The target was a DUF3806 domain-containing protein from Eubacteriales, possibly a single domain of it, with the sequence: MGIFKKTLRMIFKKNNGSEKKHNNTLEEDIHLASDWVVKALNSSGYKADYSLESMKEIDRFFDEQSSETGLLSKNRGEILFGLASYIGDSAIKLYGGEWNTDDSDPQGEIHISVKLANGTVIWPVIRCMKRYEHGSEESIYAYLFVLNS

The starting design was a 72-residue minibinder: MSFDEAFDYYYKRAFKAYKIAKANEGNGKLARKSLKAMFKFALALDDAGEPLSPKQARLIKSLFSKTVKVIN

Predicted structure:
Amino acid sequence: MGIFKKTLRMIFKKNNGSEKKHNNTLEEDIHLASDWVVKALNSSGYKADYSLESMKEIDRFFDEQSSETGLLSKNRGEILFGLASYIGDSAIKLYGGEWNTDDSDPQGEIHISVKLANGTVIWPVIRCMKRYEHGSEESIYAYLFVLNS
Amino acid sequence: MSFDEAFDYYYKRAFKAYKIAKANEGNGKLARKSLKAMFKFALALDDAGEPLSPKQARLIKSLFSKTVKVIN
């Protein structure tokens, strides 16, 4: 747990606003966040390998870390963005597609999306927010499973 | 129950949940019920391990596409 929290903090802690301008596009942030959250998850006992089955590990992370003492009670925004980046990258590996971002959108971090090869668009940050709010009824594994059309 | 009977059972339930969610777009609870029904259907087919008939394959592909639209 300690290394997971430190890893995510390192990814998201630096925010100098004015000094990070051209070096911090949303797409760059997605790639950084996905890489670091995979490392943090694997060092913390959650098997993250971009597979569909690993979405069960993401559901378990939500189940275990949403409590008052869990990681999602403290650094929710940073952790949700990291998990969303991982989920989106996993969907692209499974089904094909690409990220779509808008750096001019003040809510751009929330609105990052993936357009899958079959034309379906998903919003992984919004999916993670639903998962946190509504619990297992918004299972990440179930959601990615049904995208396999 | 036979495979074809199981298919019809789960298809009917998932299609009904989809239709209710579609008729009430924006209702998050109904969308979640549609997700649950579709997921149970997909799992039941995966567990059974039987090949789908051409008609069954068309039905489930269509219902997957519809369900994704209401749960997004």

The site centred on the target helix bearing Tyr141, Ala142, Tyr143, Phe145, Val146 and Leu147, flanked by His134 and an acidic loop at one end and by Asn148 and Ser149 at the other. The binder approached it with its second and third helices. All structures and outcomes described here were computed, and no affinity was measured. Each mutant was compared with the parent sequence, the best design up to that point.

Binder Arg32, in helix 2, was mutated to Pro. The arginine had hydrogen-bonded to target His134 and formed salt bridges with Glu137 and Glu138. Computed binding went down sharply. No reliable complex was modelled, probably because proline both removed these interactions and disturbed the helix.

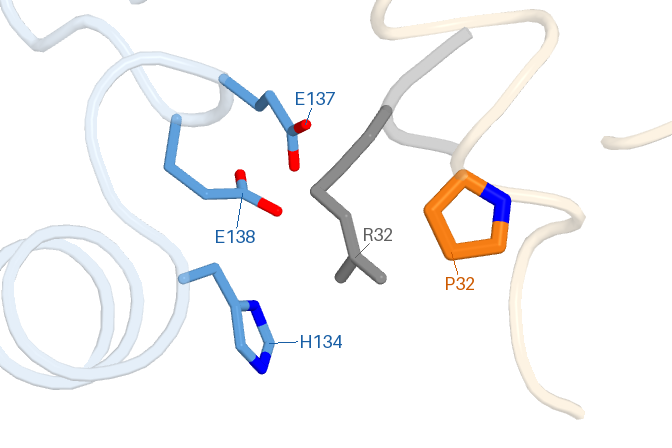
Arg32 to Pro beside target His134, Glu137 and Glu138, with the old side chain gray, the new one orange and target residues blue. Dashes in these pictures mark polar contacts in a single prediction; the text counts only contacts that most of the models share.

Further along helix 2, binder Phe39, which lay against target Tyr141, Ala142 and Phe145, was changed to Asn. Predicted binding was greatly improved, and this mutant became the parent sequence. Asn39 hydrogen-bonded to target Ser139 and still touched Ala142. Binder Ala42 and Leu43 now reached target Tyr141, and binder Leu35 met Glu138, although that glutamate lost its salt bridge to Arg32. The smaller, polar residue may have let the helix settle closer while satisfying the serine hydroxyl.

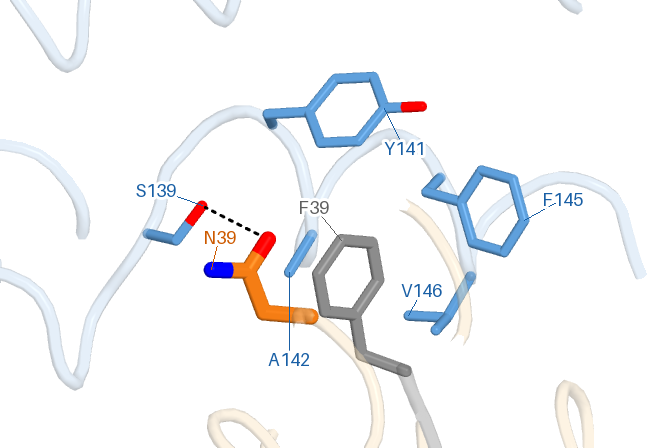
Phe39 to Asn among target Ser139, Tyr141, Ala142 and Phe145.

Binder Lys36, which only grazed target Glu137, was mutated to Arg. Predicted binding was essentially unchanged, and the lysine was kept. Arginine rested more fully against Glu137, but exchanging one positive charge for another apparently added little.

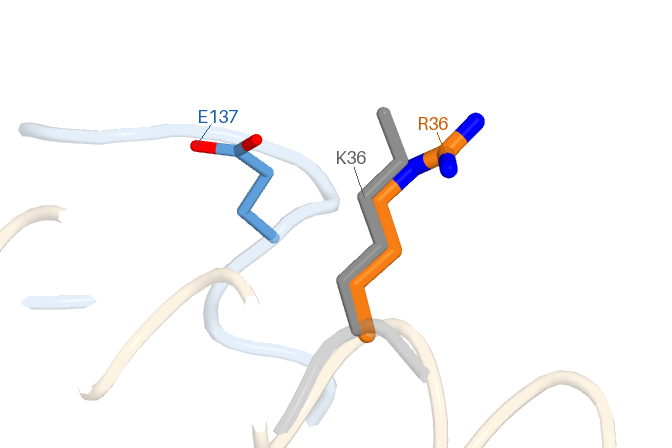
Lys36 to Arg beside target Glu137.

In helix 3, binder Ile71 was changed to Leu. Its side chain had contacted target Tyr143, and its backbone had hydrogen-bonded to Arg127. The result was a large predicted loss. Leucine kept both interactions, while binder Lys61 gained contact with target Ser149 and binder Asn39 lost its packing against Ser139. These small differences did not explain the outcome.

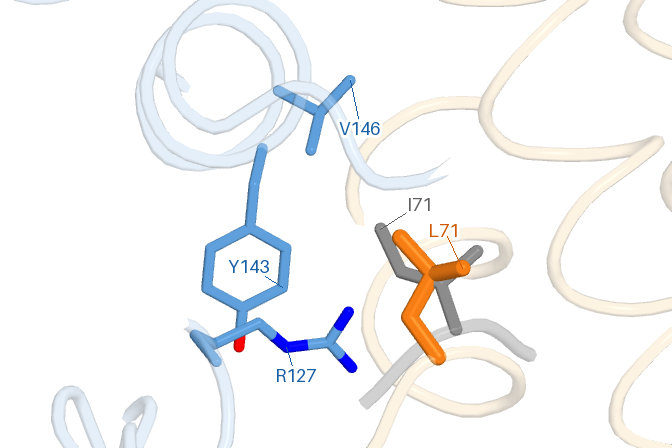
Ile71 to Leu near target Arg127, Tyr143 and Val146.

The mutation Leu35 to Arg altered a helix 2 residue that sat against target Glu138 and Ala142. Predicted binding was much reduced, and the binder could not be placed with confidence. Despite the nearby acidic loop, a long, charged side chain probably fitted poorly in the space leucine had filled.

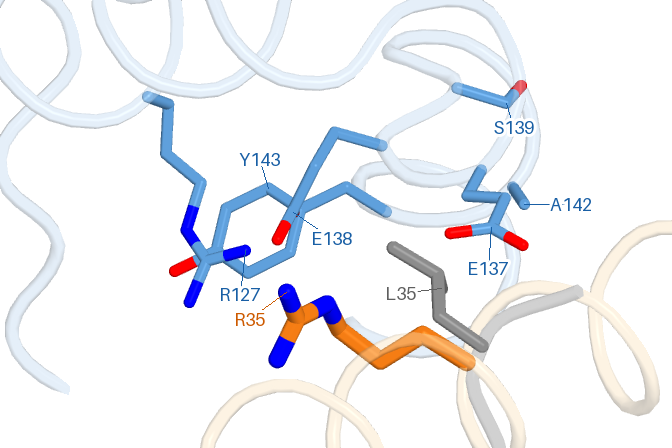
Leu35 to Arg, overlaid on the parent pose, near target Arg127, Glu138 and Ala142.

One mutant combined Leu35 to Phe, Lys61 to Gln and Asn72 to Trp. In the parent sequence, Leu35 touched target Glu138 and Ala142, Lys61 brushed Ser149, and Asn72 hydrogen-bonded to Tyr143 and the Val121 backbone. Computed binding fell steeply, leaving no dependable model of the complex. Crowding by the aromatic rings or loss of the terminal hydrogen bonds could have been responsible, but the mutations were not separated.

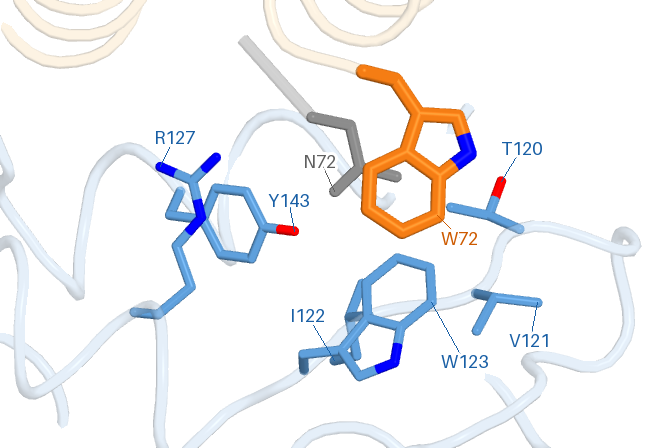
Asn72 to Trp, overlaid on the parent pose, near target Val121, Trp123 and Tyr143.

Binder Arg32 was mutated to Tyr, replacing a side chain that hydrogen-bonded to target His134, paired with Glu137 and touched Glu138. A large predicted loss followed. The binding mode was uncertain, but a rigid, neutral ring presumably could not supply the charge suited to this acidic loop.

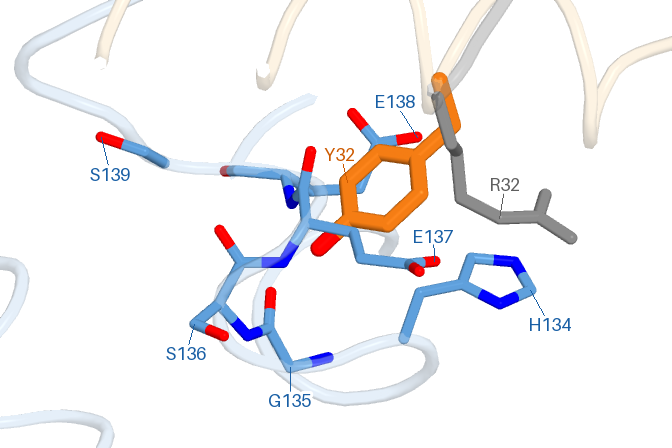
Arg32 to Tyr, overlaid on the parent pose, beside target His134, Glu137 and Glu138.

The same binder arginine, with its contacts to target His134 and the two glutamates, was changed to Asn. Predicted binding was strongly reduced, and no convincing arrangement emerged. Asparagine can donate hydrogen bonds, but it likely lacked the necessary reach and charge.

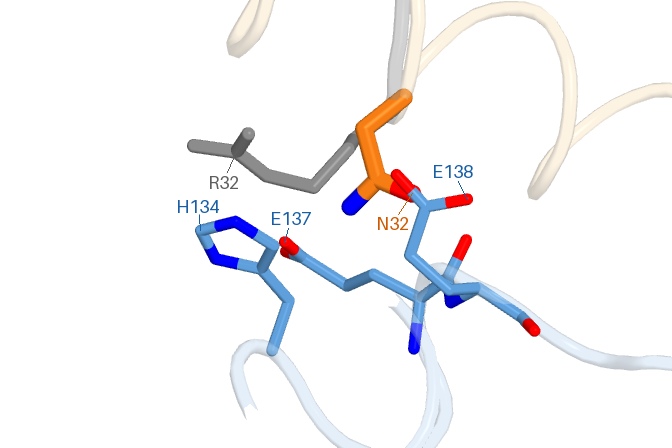
Arg32 to Asn, overlaid on the parent pose, beside target His134, Glu137 and Glu138.

In helix 3, binder Phe64, then resting on target Phe145, Val146 and Asn148, was mutated to Asp. Computed binding went far down, with no reliable placement of the binder. A short carboxylate would cover little of this nonpolar surface and be costly to shield from water.

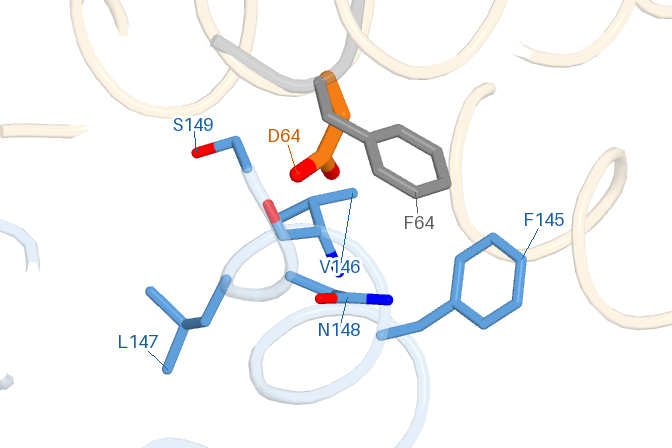
Phe64 to Asp, overlaid on the parent pose, near target Phe145, Val146 and Asn148.

Binder Leu35, the neighbour of target Glu138 and Ala142, was changed to Glu. The predicted loss was large. In a shifted pose, Glu35 formed a salt bridge with target Lys130 but lay close to the like-charged Glu138. Binder Asn39 gained hydrogen bonds to target Arg127 and Glu138, whereas Arg32 lost its packing against the acidic loop and Met38 left target Val146. The new polar contacts apparently did not compensate for charge repulsion and lost packing.

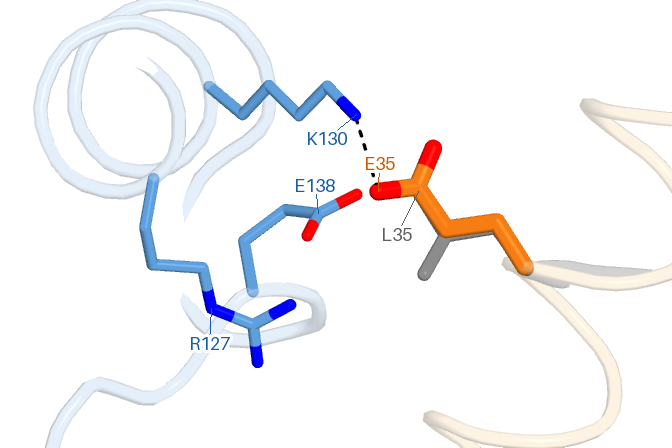
Leu35 to Glu near target Arg127, Lys130 and Glu138, with the parent binder overlaid on the new pose.

The mutation Ala42 to Leu enlarged a helix 2 residue that faced target Tyr141 and Phe145. Predicted binding dropped markedly. The complex could not be modelled confidently, perhaps because the two rings left room for little more than a methyl group.

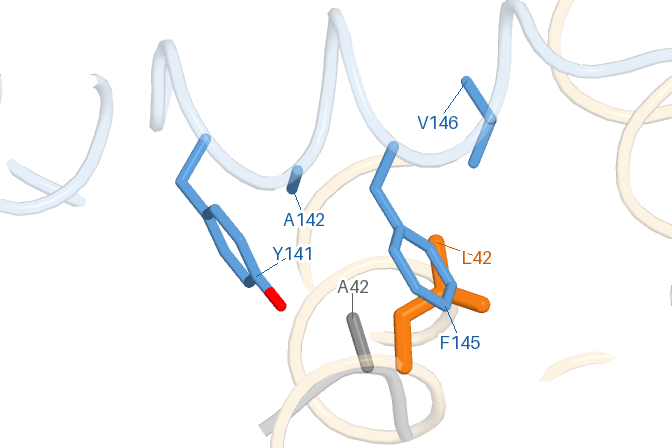
Ala42 to Leu, overlaid on the parent pose, facing target Tyr141 and Phe145.

Binder Ala42, against the same two target rings, was also mutated to Trp. Computed binding again went down heavily, without a trustworthy pose. Any opportunity for aromatic stacking was probably outweighed by bulk that held the helices apart.

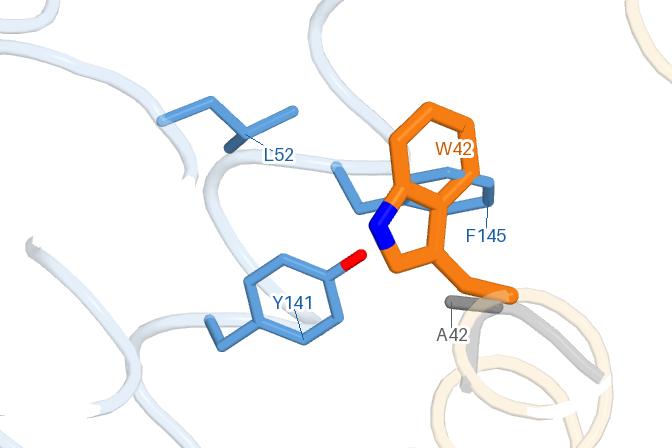
Ala42 to Trp, overlaid on the parent pose, near target Leu52, Tyr141 and Phe145.

Lys36 to Ala, Met38 to Ile and Val68 to Leu were introduced into the binder together. Lys36 had grazed target Glu137, Met38 had touched Val146, and Val68 had contacted Val146 and Leu147. Predicted binding was improved, and the mutant became the parent sequence. Ala36 lay against target Glu137, Ile38 only skimmed Ala142 and Val146, and Leu68 rested on Leu147. Target Glu137 lost its packing with binder Arg32 but gained a salt bridge to Lys33, and binder Lys61 reached Ser149. The gain may have reflected a better fit along both helices, though no single mutation could be credited.

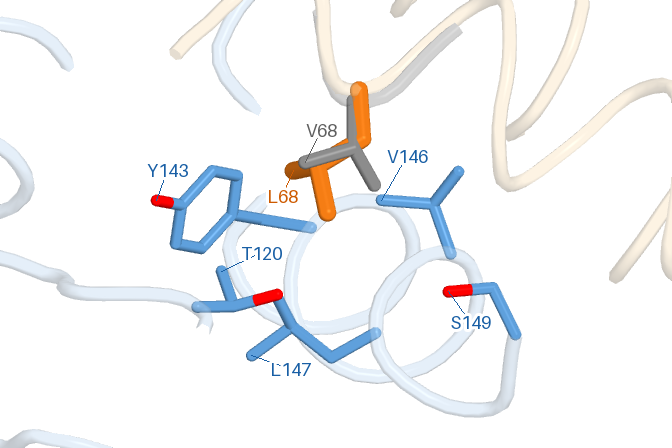
Val68 to Leu among target Tyr143, Val146 and Leu147.

Binder Phe64, now in contact with target Phe145 and Val146, was mutated to Lys. Computed binding went up, and the mutation was carried into the parent sequence. Lys64 retained both contacts, touched target Ser149 and hydrogen-bonded to the Asn148 backbone. Binder Ile38 and Ile60 also settled against target Phe145, and Ile38 against Val146. Unlike aspartate, lysine could plausibly cover the nonpolar patch with its methylene groups while offering an amine to the backbone at the end of the helix.

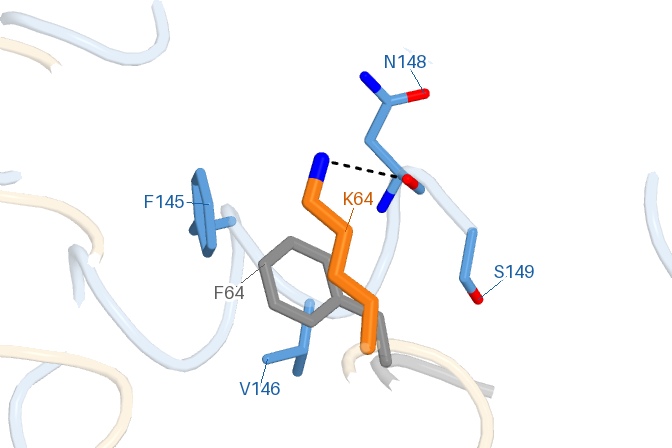
Phe64 to Lys beside target Phe145, Val146, Asn148 and Ser149.

Arg32 to Tyr was then made in this background, where the binder arginine hydrogen-bonded to target His134 and touched Glu138. Predicted binding was greatly reduced. Tyrosine contacted both residues but made no hydrogen bond, suggesting that packing alone could not replace arginine's polar head, even where it formed no salt bridge.

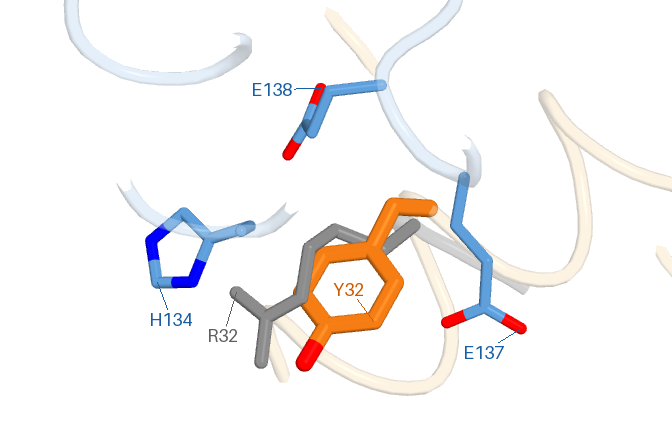
Arg32 to Tyr beside target His134, Glu137 and Glu138.

Another mutant carried Asp46 to Glu, Lys61 to Arg and Lys64 to Glu. Binder Asp46 had paired with target Lys56 near Glu53, Lys61 had touched Ser149, and Lys64 had contacted Phe145, Val146, Asn148 and Ser149. There was a large predicted loss, and no credible complex was obtained. Glutamate at position 64 could not donate lysine's hydrogen bond, a possible cause consistent with the aspartate result, but the other mutations may have contributed.

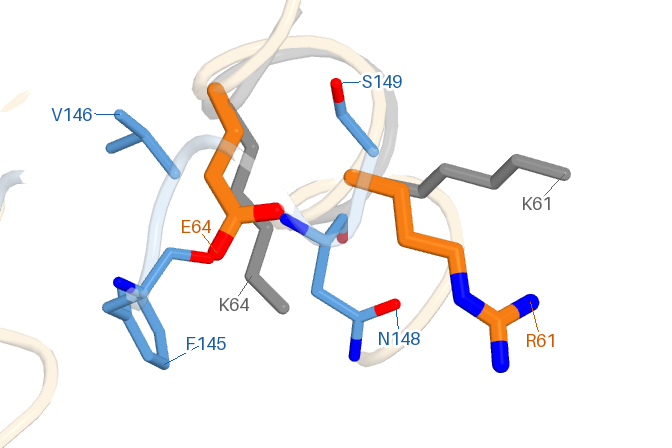
Lys64 to Glu and Lys61 to Arg, overlaid on the parent pose, near target Phe145, Val146, Asn148 and Ser149.

Binder Asp46, salt-bridged to target Lys56 but close to the like charge of Glu53, was changed to Ser. Computed binding stayed about level, and the parent sequence was retained. Serine hydrogen-bonded to both target residues, so these bonds and the relief of repulsion may have offset the lost salt bridge.

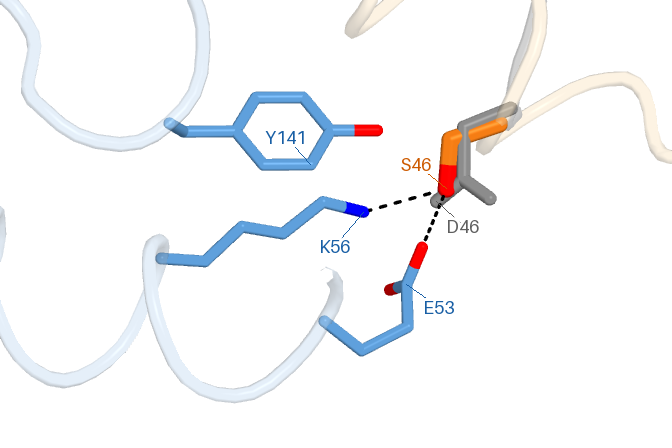
Asp46 to Ser near target Glu53, Lys56 and Tyr141.

Ile38 to Val, Thr67 to Val and Ile71 to Arg were combined in the binder. Ile38 had contacted target Phe145 and Val146, Thr67 had touched Val146, and Ile71 had lain on Tyr143 with its backbone bonded to Arg127. Predicted binding was severely reduced, and the binder's position was uncertain. Placing a positive charge near target Arg127 may have been unfavourable, although this was not isolated from the two valine mutations.

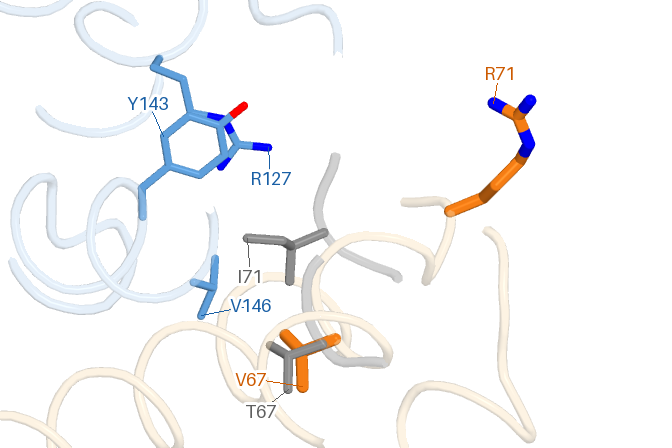
Ile71 to Arg and Thr67 to Val, overlaid on the parent pose, near target Arg127, Tyr143 and Val146.

Binder Asn39, which hydrogen-bonded to target Ser139 and touched Ala142, was mutated to Val. Computed binding went down sharply. Valine kept only the Ala142 contact, and binder Lys33, Leu43 and Thr67 lost interactions with target Glu137, Lys56 and Val146, respectively. Since both valine and phenylalanine fared far worse than asparagine, this position appeared to need a hydrogen-bonding group as well as modest size.

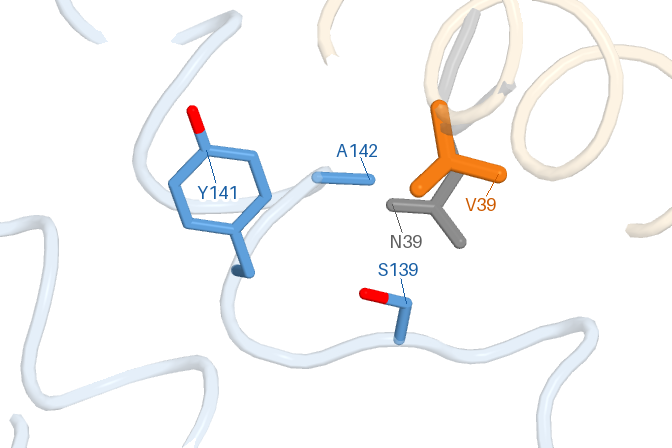
Asn39 to Val beside target Ser139, Tyr141 and Ala142.

The best design overall carried Lys36 to Ala, Met38 to Ile, Phe39 to Asn, Phe64 to Lys and Val68 to Leu. It showed a large predicted gain over the starting design, and its interface was modelled with confidence.

Its sequence was: MSFDEAFDYYYKRAFKAYKIAKANEGNGKLARKSLAAINKFALALDDAGEPLSPKQARLIKSLKSKTLKVIN

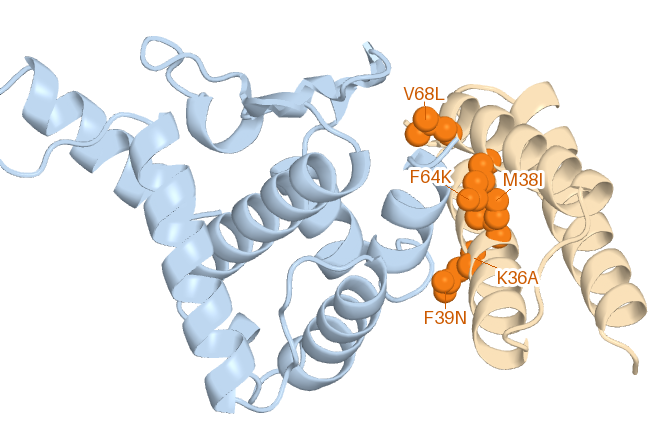
The whole final complex, with the target pale blue, the binder pale orange and side chains that differ from the start as orange spheres.

Taken together, the predictions favoured a binder whose helix 2 presented Arg32 to target His134 and the acidic loop, an aliphatic Leu35 to Ala142, a compact, hydrogen-bonding Asn39 to Ser139, and a small Ala42 to Tyr141 and Phe145. On helix 3 they favoured Lys64, reaching across target Phe145 and Val146 to the Asn148 backbone, and Ile71 against Tyr143, where even leucine was a poor substitute. Binder Ala36, Ile38 and Leu68 were supported only as a group, while positions 36 and 46 tolerated the single mutations tried. The predictions argued against replacing binder Arg32, and against charge at position 35, a nonpolar residue at 39, bulk at 42 or an acidic side chain at 64.